# Engineering a nanobody against quinol monooxygenase YgiN

The target was quinol monooxygenase YgiN from Actinomycetes, possibly a single domain of the full protein.

Target sequence: MSLHVVAECRAAVGREDRLRTALEAMIEPSLAEPGCLSYQPFVNPNDPAHLVVVEEWTDAAALEAHFTTQHFKHVAEVFDEILAEPLAIHRLTPE

Starting nanobody (VHH) sequence: QVQLQESGGGLVQPGGSLRLSCAASGFTISDRNMYWVRQAPEKGLEWVSTIKKDLSYTYYKDSVKGRFTVSRDNAKNTLYLQMNSLKPEDAAQYYCATGKGGMLYDLEYRGQGTQVTVSS

The site comprised a helical region of the target extending to I82, the loop from L83 to P86, the following strand, and a neighboring loop carrying A12 and V13. The nanobody met it with its CDR loops and framework residue W47. Every structure and binding effect described here was predicted by computation rather than measured. Each step started from the working design, the best one found up to that point.

## Step 1: N33E

Glutamate replaced N33 in the binder's CDR1, which hydrogen-bonded to the backbone of target D80. The edit was predicted to be severely damaging and was discarded. E33 lost the bond and only grazed D80. Glutamate is longer than asparagine and lacks its amide donor, and its charge probably also repelled this acidic part of the target.

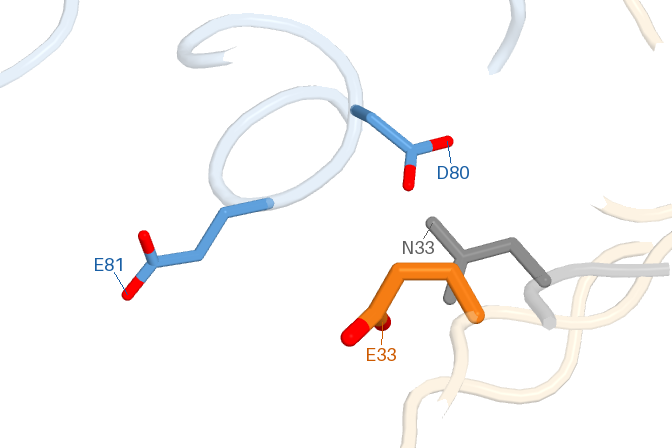
N33E near target D80 and E81, with the old side chain in gray, the new one in orange and target residues in blue. These views use one predicted model apiece and draw its polar contacts as dashes; some don't hold up in repeat predictions, and the text doesn't count them.

## Step 2: M103Q and L107Q

Two CDR3 residues became glutamine: M103, which rested against target F67 and L87, and L107, which lay on target P86. Predicted binding was far weaker, and neither edit was kept. The variant could not be placed reliably on the target. Polar amides probably suited these hydrophobic surfaces poorly, although the two effects could not be separated.

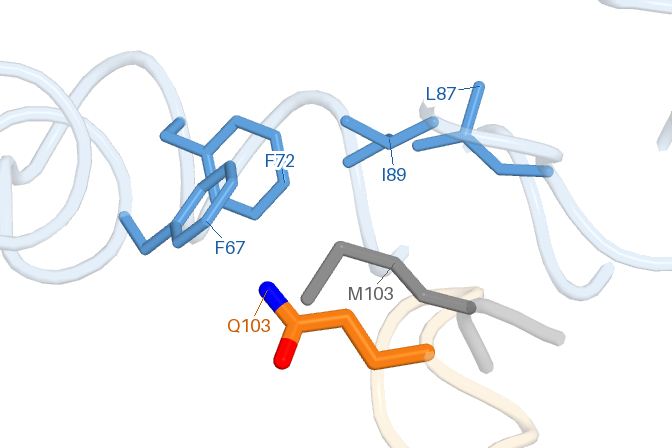
M103Q beside target F67, F72, L87 and I89.

## Step 3: K52Y

In CDR2, K52 hydrogen-bonded to the target backbone at D80, E81 and L83. Its replacement by tyrosine was predicted to be deleterious, so lysine stayed. Y52 bonded to the backbone of E81, I82 and L83 and leaned against E81 and L83. However, the bond to D80 vanished, as did that between binder Y59 and target V13, and these losses may have outweighed the gains.

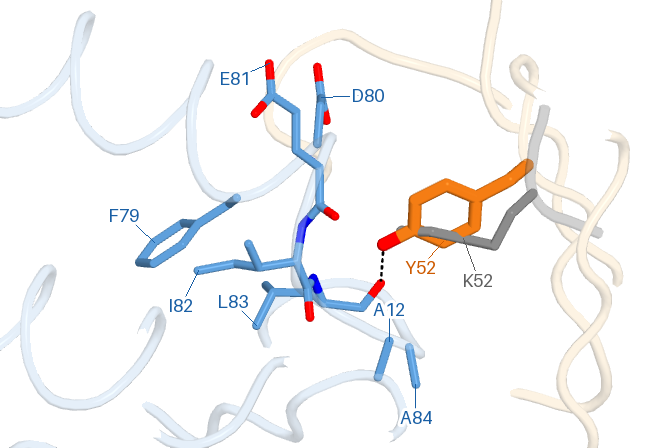
K52Y with target A12 and the stretch from F79 to A84.

## Step 4: Y35R

Arginine replaced Y35, a CDR1 residue lying against target P86. The variant was expected to be a much weaker binder and was dropped. No dependable binding geometry emerged. Aromatic rings pair well with proline, and a flexible, charged side chain was probably a poor substitute.

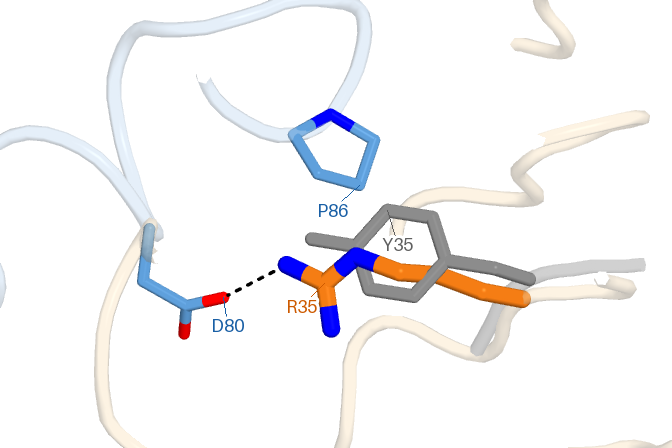
Y35R near target D80 and P86.

## Step 5: T50L

T50 in CDR2, which hydrogen-bonded to the backbone of target A84, became leucine. This was predicted to be highly deleterious, and threonine remained. The arrangement of the complex became uncertain. Leucine has no hydroxyl to make the bond, and its bulk may have crowded the target loop.

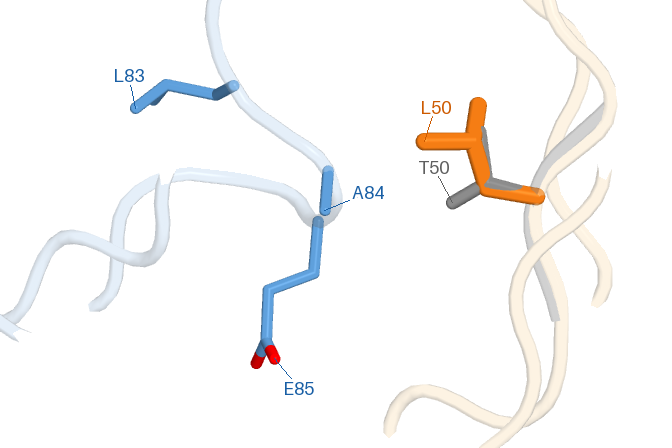
T50L overlaid on the earlier design's pose, beside target L83, A84 and E85.

## Step 6: T50R

The same threonine, bonded to target A84, was next changed to arginine. Predicted binding was much weaker, and the edit was rejected. Again the nanobody had no well-defined placement. Since arginine can donate hydrogen bonds, the two substitutions together suggested that this position had room only for a small side chain.

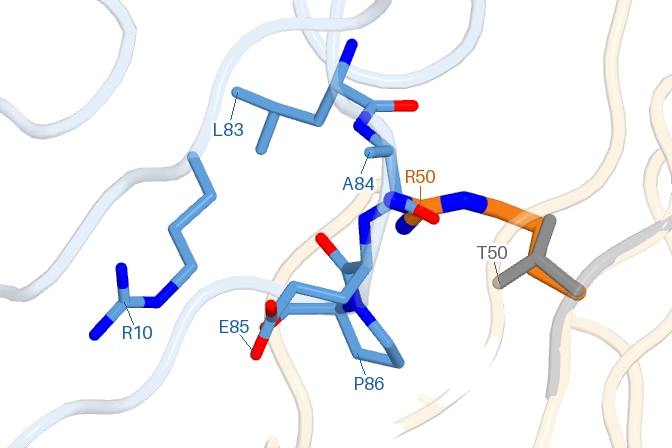
T50R overlaid on the earlier design's pose, with target R10 and L83 through P86.

## Step 7: Y59L

Leucine replaced Y59 in CDR2, which contacted target A12 and A84 and hydrogen-bonded to the backbone of V13. The edit was predicted to be very damaging and was set aside. The modelled complex was too uncertain to reveal new contacts. Leucine presumably lacked both the reach of the ring and the anchorage of its hydroxyl.

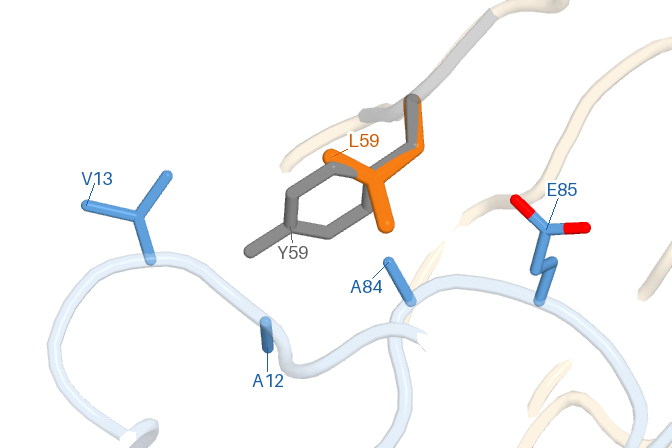
Y59L overlaid on the earlier design's pose, near target A12, V13, A84 and E85.

## Step 8: Y105D

Y105 in CDR3, which only brushed target I89, became aspartate. The edit was predicted to be beneficial and entered the working design. D105 made equally marginal contact with I89, so the contacts did not explain the gain.

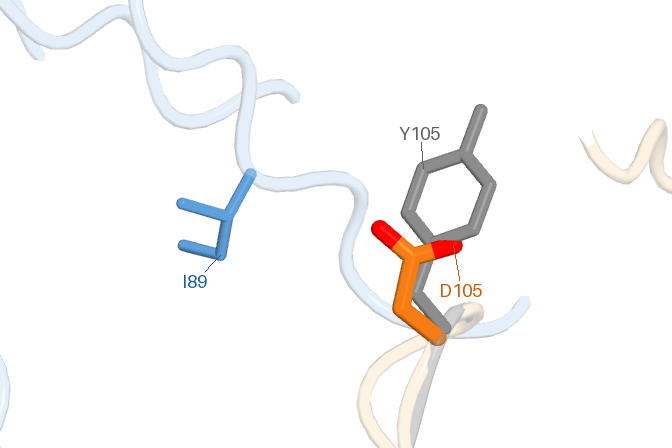
Y105D beside target I89.

## Step 9: G101A and M103I

These edits both lay in CDR3. The backbone of G101 hydrogen-bonded to target D80, while M103 now sat against target F67, L87 and I89. The pair was predicted to be advantageous, and both were carried forward.

A101 only skimmed target A76 and D80, whereas I103 nestled against F72, A76 and L87. Binder N33 gained a hydrogen bond to D80, and binder G102 gained a backbone-to-backbone bond with A76, although binder L107 lost its packing against P86. The loop may have settled better against the helix, but this step alone could credit neither edit.

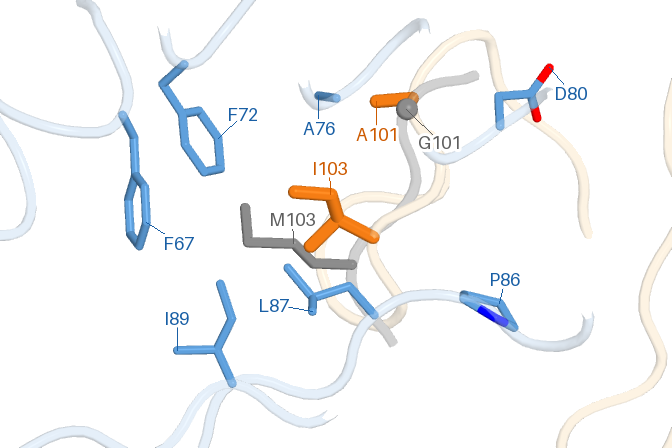
M103I and G101A with target F67, F72, A76, D80, P86, L87 and I89.

## Step 10: I103M

Binder I103, in contact with target F72, A76 and L87, reverted to methionine while A101 remained. Predicted binding was weaker, so isoleucine was retained. M103 returned to F67, L87 and I89, and the backbone bond between binder G102 and target A76 disappeared. This isolated a contribution from isoleucine, whose compact, branched shape probably helped seat the loop against the helix.

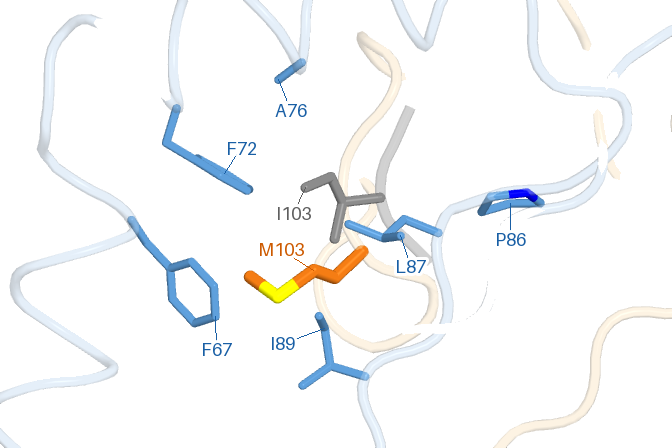
I103M among target F67, F72, A76, P86, L87 and I89.

## Step 11: G99A

Alanine replaced G99, a CDR3 residue in faint contact with target D80. The variant was expected to be a weaker binder and was not adopted. A99 remained just as peripheral, but its neighbors changed. Binder A101 gained packing against target A76, while G102 lost its bond to that residue and I103 its packing there. Binder L104 also came away from target P86. The added methyl group may have distorted the loop.

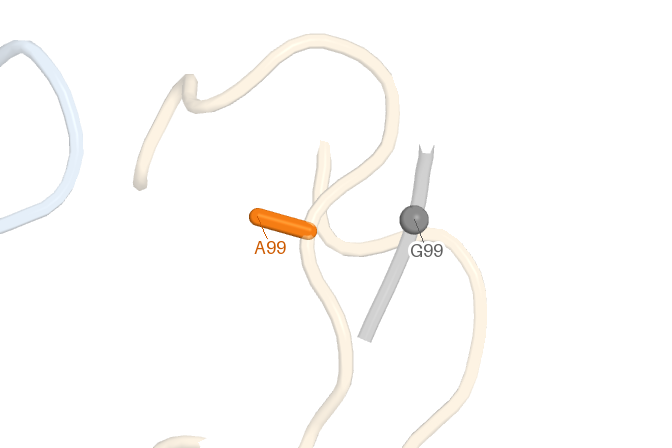
G99A, with no target residue close enough to be drawn.

## Step 12: L104Y

L104 in CDR3 lay on target P86 and shared a backbone-to-backbone hydrogen bond with L87. Changing it to tyrosine was predicted to be strongly deleterious, and leucine was kept. No trustworthy model of the complex resulted. The larger ring may have prevented the close approach that backbone pairing requires.

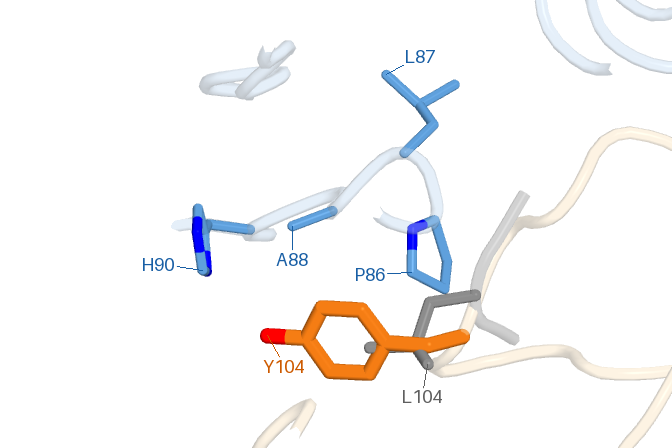
L104Y near target P86, L87, A88 and H90.

## Step 13: Y59R

Binder Y59, still bridging target A12 and A84 and bonded to the V13 backbone, became arginine. Predicted binding was far weaker, and the edit was discarded. The binding orientation was left unresolved. Taken with Y59L, this suggested that neither hydrophobicity nor a long hydrogen-bond donor could replace a rigid ring tipped with a hydroxyl.

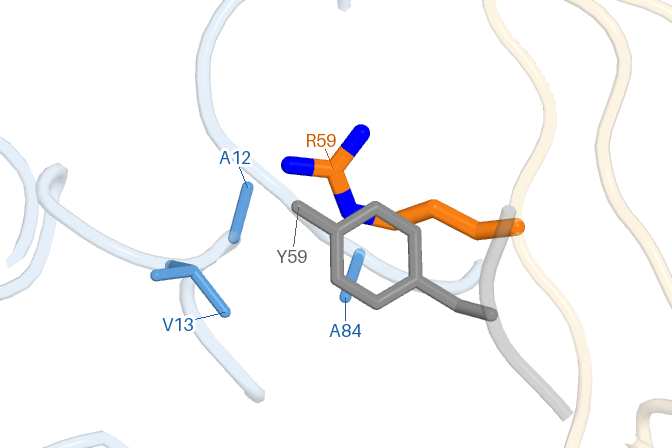
Y59R beside target A12, V13 and A84.

## Step 14: D106M

Methionine replaced D106, a CDR3 residue with no consistent target contact. The variant was expected to be a stronger binder and became the working design. M106 reached target F67 and F72, and binder I103 gained contact with target I89. A flexible, nonpolar side chain probably covered aromatic surface that aspartate had left unused.

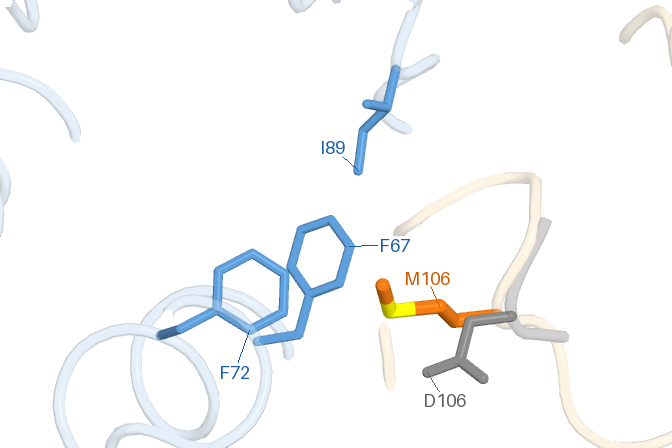
D106M with target F67, F72 and I89.

## Step 15: K100R and I103L

In CDR3, K100 lightly touched target A76, E77 and D80, while I103 fitted against target F72, A76, F79, L87 and I89. Changing them to arginine and leucine was predicted to be damaging, and both edits were dropped. R100 kept the same glancing contacts, L103 kept all its partners except F79, and binder Y35 lost a hydrogen bond to target D80. Those losses may explain the decline, but neither edit was tested alone.

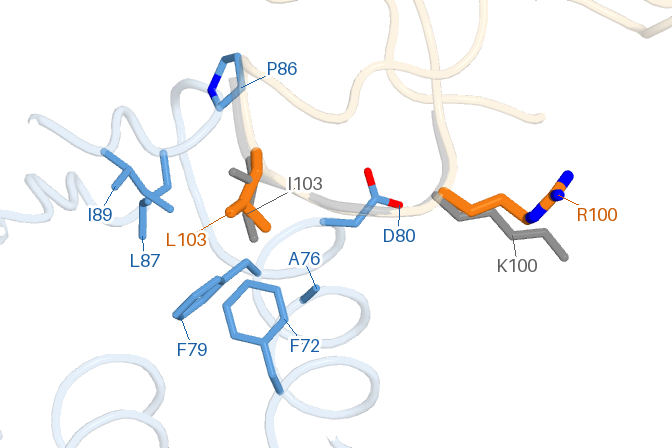
I103L and K100R with target F72, A76, F79, D80, P86, L87 and I89.

## Step 16: K52Q and G99T

Binder K52, bonded to the target backbone at D80, E81 and L83, became glutamine, and binder G99, which grazed D80, became threonine. The pair was predicted to be severely deleterious and was rejected. Q52 merely brushed target A12 and L83, and T99 made little contact with D80. Loss of the lysine's bonds and strain in CDR3 were both plausible causes, consistent with the earlier edits at these positions.

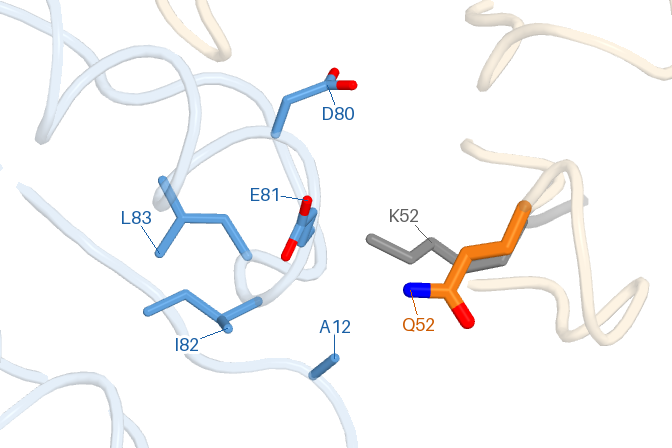
K52Q near target A12 and D80 through L83.

## The final design and what the target wants

The best design was the one formed in step 14, carrying G101A, M103I, Y105D and D106M. Its predicted binding was much stronger than that of the starting nanobody, and its interface was modelled with confidence.

Final sequence: QVQLQESGGGLVQPGGSLRLSCAASGFTISDRNMYWVRQAPEKGLEWVSTIKKDLSYTYYKDSVKGRFTVSRDNAKNTLYLQMNSLKPEDAAQYYCATGKAGILDMLEYRGQGTQVTVSS

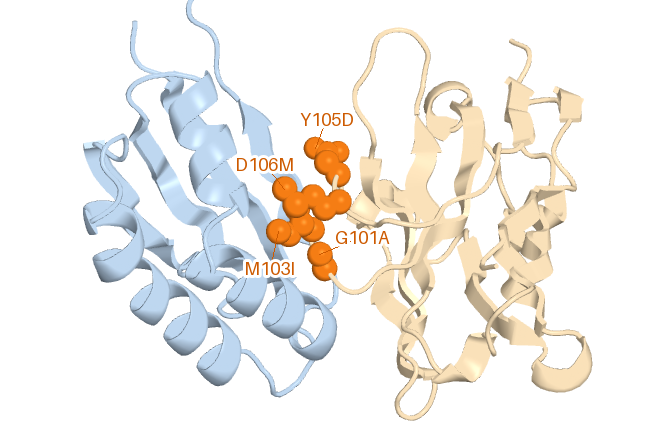
The whole final complex, with the target in pale blue, the binder in pale orange and side chains that differ from the start as orange spheres.

The predictions favor a binder that hydrogen-bonds to the target's exposed backbone through closely fitted side chains. These are the amide of N33 for target D80, the small hydroxyl-bearing T50 for A84, the amine of K52 for D80, E81 and L83, and the phenol of Y59 for V13. Around target P86 they favor aromatic Y35 and aliphatic L104, accompanied by W47, which was never varied.

In CDR3, they favor branched isoleucine at 103 against target F72, A76, F79, L87 and I89, and nonpolar methionine at 106 over F67 and F72. Glycine at 99 appears to support a loop shape in which the backbone of G102 pairs with target A76 and L87, and that of L104 with L87. Aspartate is preferred to tyrosine at 105 for unclear reasons, and the separate value of A101 is unknown.

The predictions argue against an acidic residue at binder position 33, added bulk at 50, 99 or 104, and replacement of Y35, K52 or Y59. They also disfavor making positions 103 and 107 polar together.